Reading a Binder Against an HPt Domain, One Replacement at a Time

The surface this binder covers is built mostly from helices. It offers greasy side chains, many of them leucines, interspersed with positively charged arginines and lysines, plus a few small residues such as glycine and alanine. It belongs to an HPt domain-containing protein from Novosphingobium; HPt domains typically relay phosphate groups in bacterial signalling. The binder is a small protein of 68 residues: a short loop, then two helices that both touch the target.

Target sequence: MSWSTVSDLEDKLAPLRQRFLERLRGNLPALLALREDLEDEIARMELIAAAHKIAGMAGTMGYPELGAAARMLEEGLVYRPGETTMSRADIDKLTDCIRALIGKD

Starting binder sequence: SRIFDDDDDREFYRDLRRIYRIIREDIREIRREIRSSGPREREEKIRELKKLEKILPSVKRSIRAAMN

Folding the sequences together gives this model.
């Protein structure tokens, strides 16, 4: 009897996917607060770190649109730190993706 | 700052690393099975192997991102 290795992998990934979504839910208020503090260098560094982690994980979790939004935000914060209007738009796109994944309630 | 709390990150990390090791072990086992398989069985195992080999780099990238 052969056990499907790919099916077993999805069973192992599903709990991690749920933990990832719950971490996104718990972090959403902090992302919204940092959106209002983009002129602060520490706040910007926190957003870069968060965006980097989301971008790196999203593909494995099956959320390529979320990953793309996170990469766009990270690149803007790293390479165009003075463009706060654009970075706010990037954060809004990221948080919209998060809301779509975790539900609006 | 509490975005991605360090304790939550460390547990998530450990689980990702465990999954990475499981995938690597499965790949090694399937490769051993391919050597003793008939043609029809071997073709199915090669398809499964390729699916696992495709996922492995993605998991590794996730581990690196969670570390930094």
């Amino acid at each position: 009897m052969s056990w499907s290795t790919v099916s077993d992998l999805e069973d192992k990934l599903a709990p991690l996917r749920q933990r990832f979504l719950e971490r996104l839910r718990g972090n959403l208020p902090a992302l919204l607060a940092l959106r209002e503090d983009l002129e602060d260098e520490i706040a910007r560094m926190e957003l870069i770190a968060a965006a980097h982690k989301i971008a790196g994980m999203a593909g494995t979790m099956g959320y390529p649109e979320l990953g793309a939004a996170a990469r766009m935000l990270e690149e803007g914060l790293v390479y165009r730190p003075g463009e706060t209007t654009m970075s706010r738009a990037d954060i809004d796109k990221l948080t919209d993706c998060i809301r779509a994944l975790i539900g609006k309630d | 700052s509490r975005i991605f709390d360090d304790d939550d990150d460390r547990e998530f990390y450990r689980d990702l690393r465990r999954i990475y090791r499981i995938i690597r072990e499965d790949i090694r086992e399937i490769r051993r099975e391919i050597r003793s398989s008939g043609p029809r069985e071997r073709e199915e195992k090669i398809r499964e192997l390729k699916k696992l080999e495709k996922i492995l780099p993605s998991v590794k990238r996730s581990i690196r991102a969670a570390m930094n």

In the starting model, the binder's loop places Ile3 and Phe4 against the target, Phe4 near Arg23, Ala50, Lys53 and Ile54. Helix 1 sets Asp9, Glu11 and Asp15 against the target's Arg19, Arg23 and Lys53, while its Leu16, Ile19 and Ile23 meet target leucines. Helix 2 reaches the target's Thr5, Val6, Gly56, Met57 and Thr60.

Structures and outcomes alike are computed: each change in binding reflects how a structure prediction model rates the interface, and nothing here has been measured. Each variant is compared with the best design so far, and its replacements are kept only if it is predicted to do better. Try to answer each question before reading on.

How does Arg61→Glu, on helix 2 of the binder, change affinity for the target?
Result: It probably leaves it unchanged, so the best design so far stays as it was. Arg61 only grazes the target's Gly56, and so does Glu61. Reversing a charge perhaps matters little where contact is this slight.

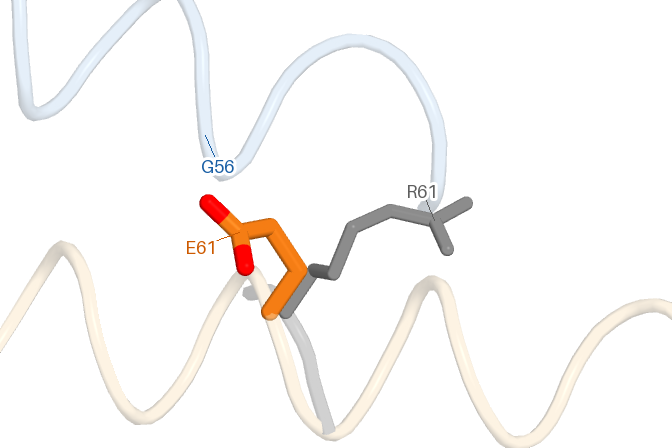
Close-up of Arg61→Glu near the target's Gly56, with the old side chain in gray, the new one in orange and the target's residues in blue. Each close-up shows one of several predicted models, with close polar atoms joined by dashes; the text goes by what most predictions agree on, which may be fewer bonds.

Does Glu48→Phe, also on helix 2, improve binding, or is it a liability?
Result: Neither; it is predicted to be neutral, and Glu48 stays. Glu48 hydrogen-bonds to Thr5 of the target, through both that residue's side chain and its backbone. Phe48 gives this up and rests on the target's Trp3 and Val6 instead. One plausible reading is that new greasy contact makes up for lost polar contact.

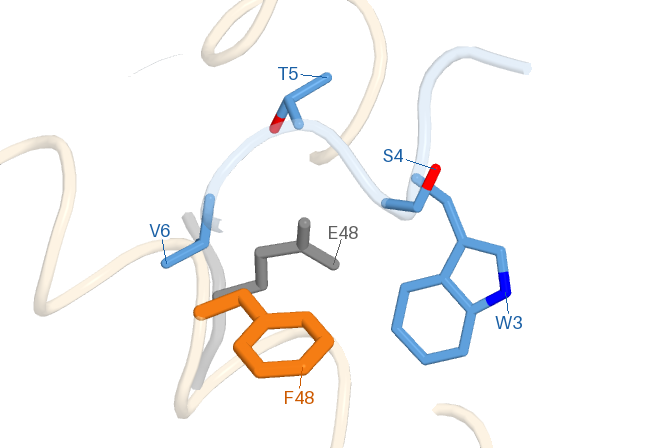
Close-up of Glu48→Phe, with the target's Trp3, Ser4, Thr5 and Val6.

Does the Asp8→Tyr variant, changed near the start of helix 1, hold on to the target more tightly?
Result: Seemingly not; its predicted grip stays similar, and Asp8 remains. Tyr8 lies against the target's Arg19 and Arg23, which Asp8 hardly reaches. Nearby, the binder's Asp9 loses its salt bridge with Arg23 while Asp5 gains one, so the gains and losses may roughly cancel.

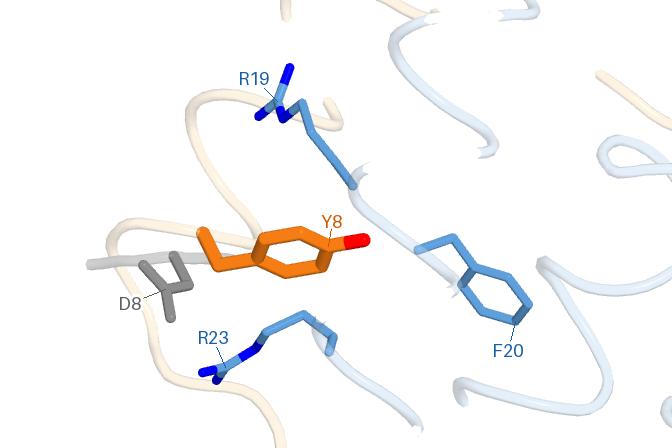
Close-up of Asp8→Tyr, with the target's Arg19, Phe20 and Arg23.

If Lys51→Arg/Arg61→Phe went into the binder, both on helix 2, would the complex with the target be more or less stable?
Result: About equally stable, by prediction, and neither replacement is kept. Arg51 has a weaker hold on the target's Val6 than Lys51 has, while Phe61 makes fuller contact with Gly56 than Arg61 does. Because the two arrive together, their separate effects can't be told apart.

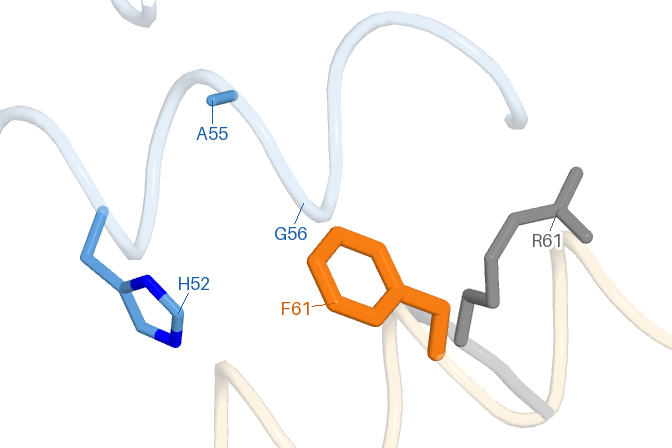
Close-up of Arg61→Phe, with the target's His52, Ala55 and Gly56.

Tell me plainly whether Ala65→Val, near the end of helix 2, helps or harms the binder's binding.
Result: It helps, according to the prediction, and Val65 is carried forward. Ala65 touches only the target's Gly56. Val65 touches His52, Lys53, Gly56 and Met57, and the binder's Arg61 now settles on Gly56 too. The larger greasy side chain probably fills space that alanine leaves open.

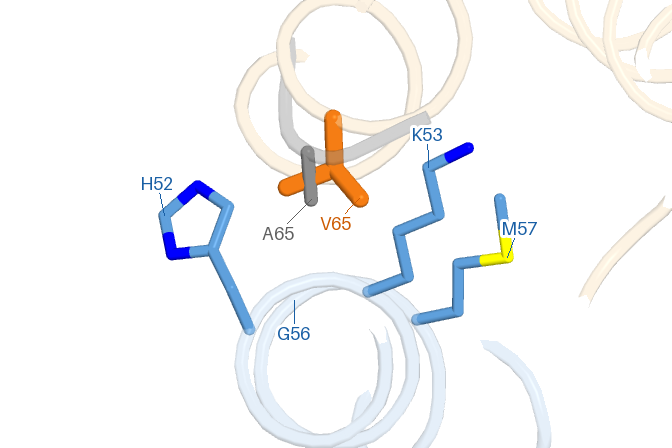
Close-up of Ala65→Val, with the target's His52, Lys53, Gly56 and Met57.

For binding to the target, is the Ser62→Asp variant, changed on the same helix, an upgrade or a downgrade?
Result: A downgrade, by prediction, so Ser62 stays. Ser62 hydrogen-bonds to Thr60 and to the backbone of Gly56, and rests on Met57. Asp62 keeps only the bond to Thr60, and Val65 loses its contacts with Lys53 and Gly56. A bulkier, charged side chain seems to suit this spot less well than a small, neutral one.

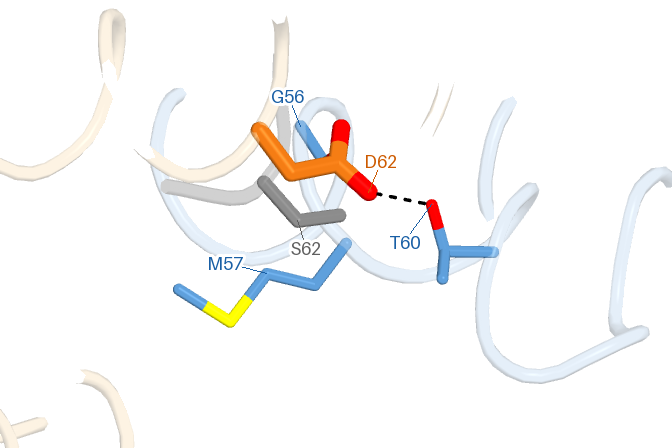
Close-up of Ser62→Asp, with the target's Gly56, Met57 and Thr60.

How does Glu29→Pro/Leu52→Val, one replacement on each helix, change affinity for the target?
Result: It probably lowers it, and by a large margin; both original residues stay. The model no longer settles on a trustworthy complex, so there are no new contacts to interpret. Neither original residue has a steady contact with the target in the best design so far. Proline tends to disrupt helices, which may be the trouble, but the pair doesn't isolate it.

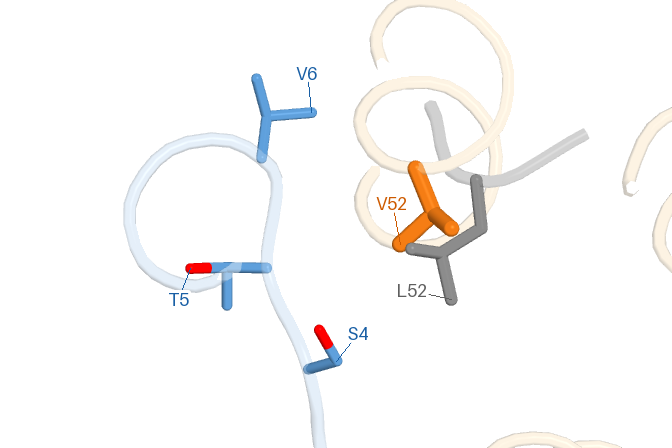
Close-up of Leu52→Val, with the variant laid onto the earlier design's pose and the target's Ser4, Thr5 and Val6 shown.

Does Phe12→Val, on helix 1, improve binding, or is it a liability?
Result: It improves binding, the prediction says, and Val12 joins Val65 in the best design so far. This happens even though Phe12 touches Leu16, Arg19, Phe20, Arg23, Met57 and Met61 of the target, and Val12 keeps only Met57. Elsewhere, the binder's Leu16 gains contact with Met57, Ile3 gains a backbone hydrogen bond to Asn27, and Glu48 bonds to the backbone of Thr5. The smaller side chain may let its neighbors sit better, though the contacts alone don't settle it.

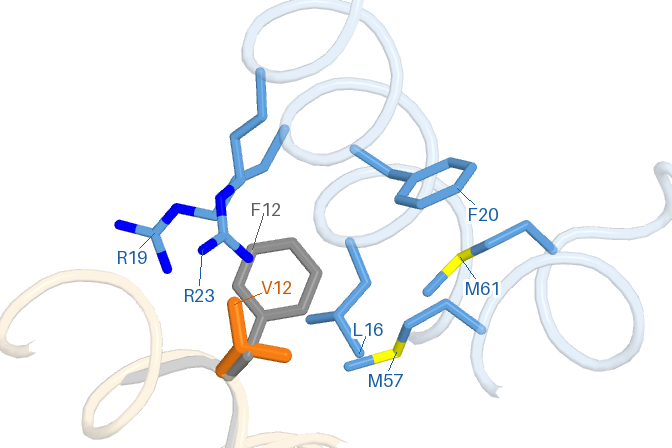
Close-up of Phe12→Val, with the target's Leu16, Arg19, Phe20, Arg23, Met57 and Met61.

Does the Ile55→Leu variant, changed on helix 2, hold on to the target more tightly?
Result: Seemingly not; its predicted grip stays similar, and Ile55 is retained. Both side chains rest on the target's Leu9. They are equally greasy and the same size, which fits the lack of change. Small shifts at Glu48 and Lys51 make no evident difference.

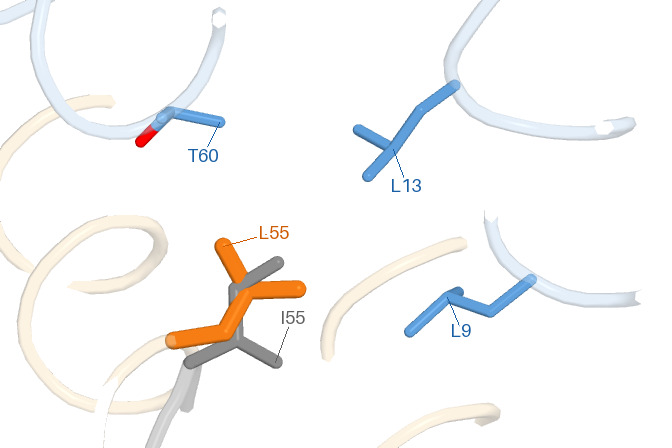
Close-up of Ile55→Leu, with the target's Leu9, Leu13 and Thr60.

If Arg61→Glu went into the binder now, with Val12 and Val65 in place, would the complex with the target be more or less stable?
Result: About equally stable, by prediction, just as in the starting design, and Arg61 stays. Glu61 makes somewhat fuller contact with Gly56 than Arg61 does, but that brings no predicted gain. The charge at this position still appears to matter little.

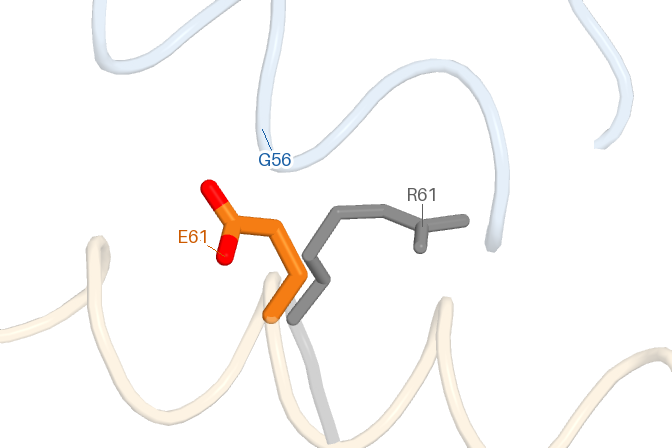
Close-up of Arg61→Glu in the updated binder, with the target's Gly56.

Tell me plainly whether Lys51→Ile/Ser58→Asn, both on helix 2, helps or harms the binder's binding.
Result: It helps, as far as the prediction goes, and both replacements are carried forward. Ile51 still rests on the target's Val6, now as a greasy side chain against another, which is a natural match. Asn58 gives up the side-chain hydrogen bonds Ser58 makes to Thr60, keeps the backbone one, and gains contact with Gly59. The improvement belongs to the pair; nothing here shows which replacement matters more.

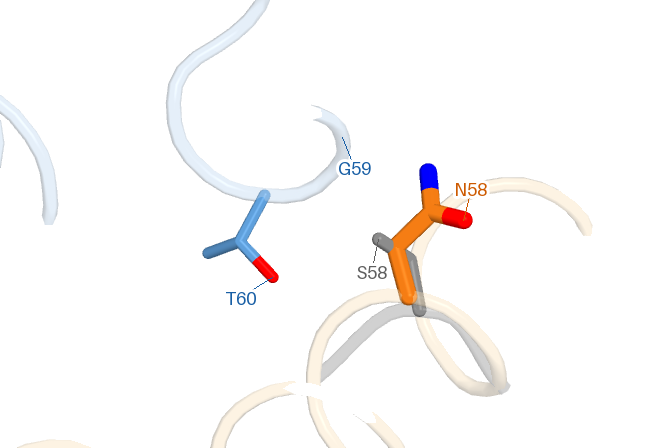
Close-up of Ser58→Asn, with the target's Gly59 and Thr60.

For binding to the target, is the Arg61→Phe variant, now without a change at position 51, an upgrade or a downgrade?
Result: A downgrade, by prediction, so Arg61 stays. Arg61 rests on Gly56 and lies close to the target's Arg71, which has the same charge. Phe61 removes that clash of charges, keeps the contact with Gly56, and still does worse. The contacts don't explain why.

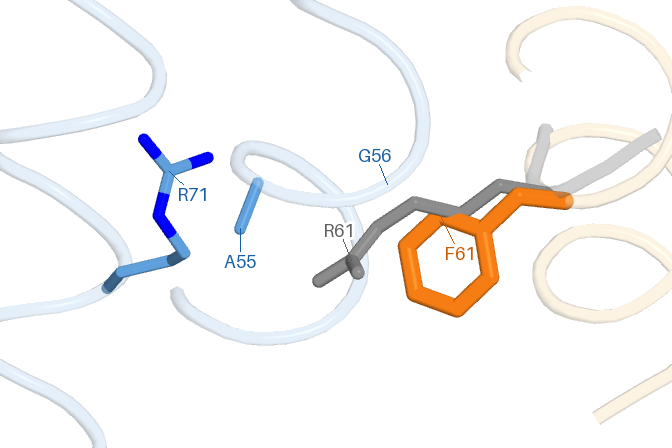
Close-up of Arg61→Phe, with the target's Ala55, Gly56 and Arg71.

How does Glu48→Asp/Val65→Ile, on helix 2, change affinity for the target?
Result: It probably lowers it, and by a lot; Glu48 and Val65 stay. Oddly, both new side chains touch the same target residues as the old ones. The losses lie elsewhere: the binder's Ile3 leaves Leu34, Phe4 leaves Ala50 and Arg61 leaves Gly56. Isoleucine's extra bulk might push the helix out of place, but the pair can't confirm that.

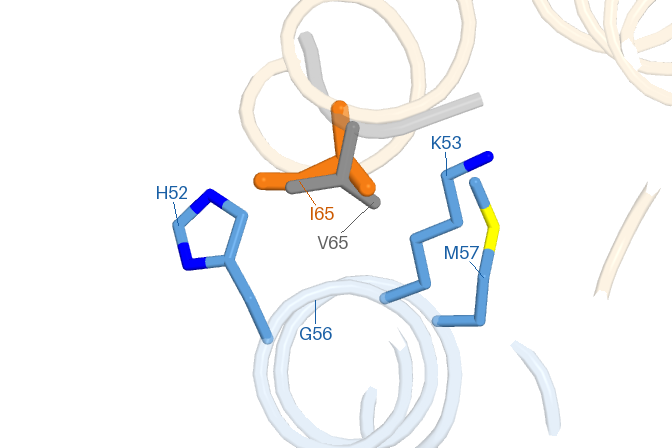
Close-up of Val65→Ile, with the target's His52, Lys53, Gly56 and Met57.

Does Glu48→Gln improve binding, or is it a liability?
Result: Neither; the prediction calls it neutral, and Glu48 remains. Both side chains rest on the target's Val6. They are nearly the same size and differ mainly in charge, so a negative charge here seems unnecessary.

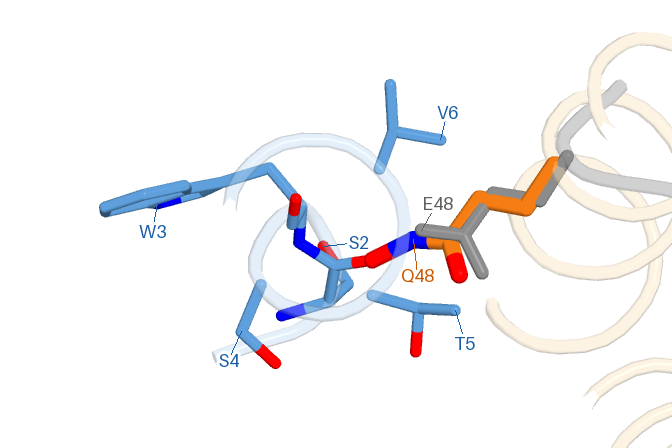
Close-up of Glu48→Gln, with the target's Ser2, Trp3, Ser4, Thr5 and Val6.

Does the Phe4→Ile/Ile19→Arg variant, changed in the loop and on helix 1, hold on to the target more tightly?
Result: Seemingly not; its predicted grip loosens badly, and neither replacement is kept. Ile4 loses Arg23, Ala50, Lys53 and Ile54, touching Gly26 instead and making a backbone hydrogen bond to Asn27. Arg19 of the binder hydrogen-bonds to the backbone of Lys12 but leaves Leu13 and Leu16. A charged side chain is a poor substitute for a greasy one beside leucines, though the blame can't be divided between the two.

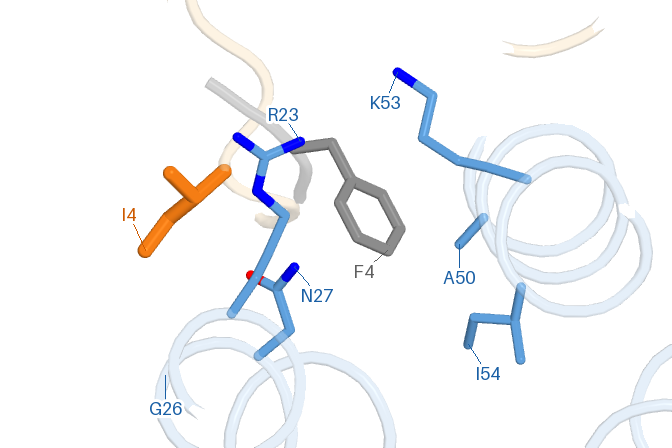
Close-up of Phe4→Ile, with the target's Arg23, Gly26, Asn27, Ala50, Lys53 and Ile54.

If Phe4→Leu/Leu52→Ala went into the binder, would the complex with the target be more or less stable?
Result: Much less stable, by prediction, so Phe4 and Leu52 stay. Leu4 still touches Arg23, Lys53 and Ile54 but not Ala50, while Ala52 loses the slight contact Leu52 has with Thr5 and Leu9. Contacts at Glu48 and Val65 shrink too. Both replacements trim greasy surface, and either could be responsible.

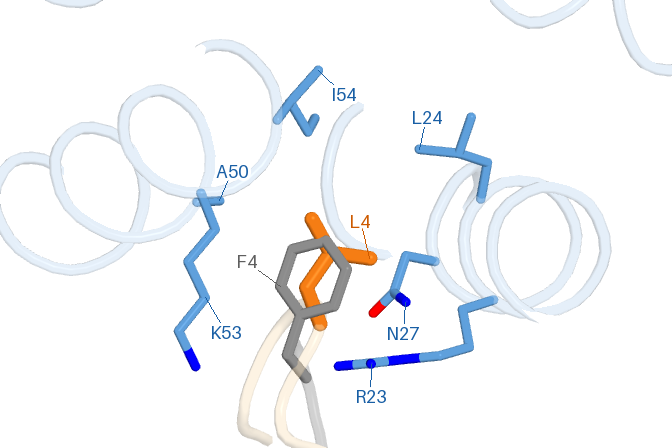
Close-up of Phe4→Leu, with the target's Arg23, Leu24, Asn27, Ala50, Lys53 and Ile54.

Tell me plainly whether Phe4→Val, alone this time, helps or harms the binder's binding.
Result: Neither, really, as far as the prediction can tell, and Phe4 stays. Val4 gives up all of Phe4's side-chain contacts and keeps a backbone hydrogen bond to Asn27. Meanwhile the binder's Asp5 and Asp6 form salt bridges with Lys53 and Arg23. These opposite charges may make up for the missing ring.

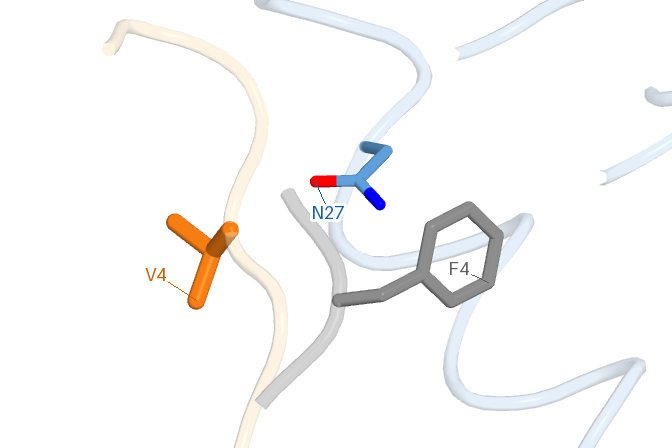
Close-up of Phe4→Val, with the old binder laid onto the new pose and the target's Asn27 shown.

For binding to the target, is the Asp8→Glu/Glu29→Asn variant, changed at two places on helix 1, an upgrade or a downgrade?
Result: An upgrade, by prediction, and both replacements are carried forward. Asp8 hardly reaches the target's Arg23; Glu8, one carbon longer, rests on it and forms a salt bridge. The binder's Asp5 also gains a backbone hydrogen bond to Arg23. Asn29, like Glu29, has no steady contact with the target. Glu8 is therefore the likelier source of the gain, but the pair doesn't prove it.

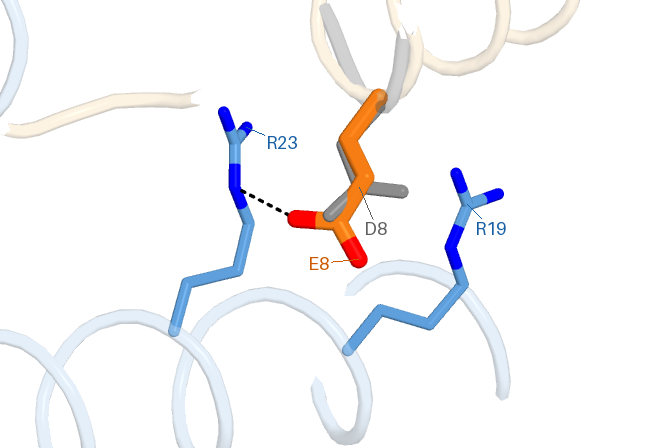
Close-up of Asp8→Glu, with the target's Arg19 and Arg23.

That last variant is the overall best. It differs from the start by Asp8→Glu, Phe12→Val, Glu29→Asn, Lys51→Ile, Ser58→Asn and Ala65→Val, and is predicted to bind far better than the starting design.

Final binder sequence: SRIFDDDEDREVYRDLRRIYRIIREDIRNIRREIRSSGPREREEKIRELKILEKILPNVKRSIRVAMN

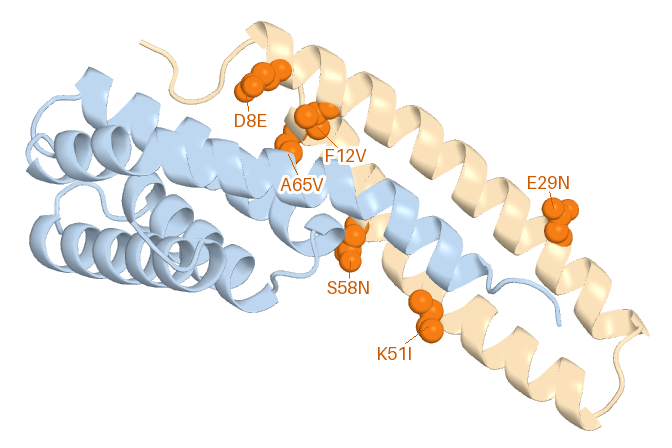
The whole final complex, with the target in pale blue, the binder in pale orange and the side chains that differ from the start as orange spheres.

What does this target want from a binder? The predictions favor a greasy core with acidic residues beside it. On helix 1, Leu16, Ile19 and Ile23 meet the target's leucines, and a charge at position 19 looks risky, though it was tried only alongside a change at position 4. Glu8, Asp9, Glu11 and Asp15 pair with Arg19, Arg23 and Lys53; of these only position 8 was varied, where tyrosine was neutral and glutamate was part of a winning pair. At position 12, valine is favored over the larger phenylalanine.

On helix 2, position 65 wants a mid-sized greasy side chain: valine beats alanine, while isoleucine appears only in a failing pair. Position 62 favors small, neutral serine over aspartate. Isoleucine at 51 and asparagine at 58 do well together, and position 55 accepts either isoleucine or leucine. Position 48 is forgiving, since phenylalanine and glutamine are both neutral, though aspartate is untested alone. Position 61 tolerates either charge, but phenylalanine there is a risk.

Some cautions remain. Proline inside helix 1 is best avoided, though its harm was never isolated. Position 4 is unsettled: valine alone is neutral, while isoleucine and leucine appear only in failing pairs. Finally, counting contacts isn't enough, because Val12 touches less of the target than Phe12 and is still predicted to bind better.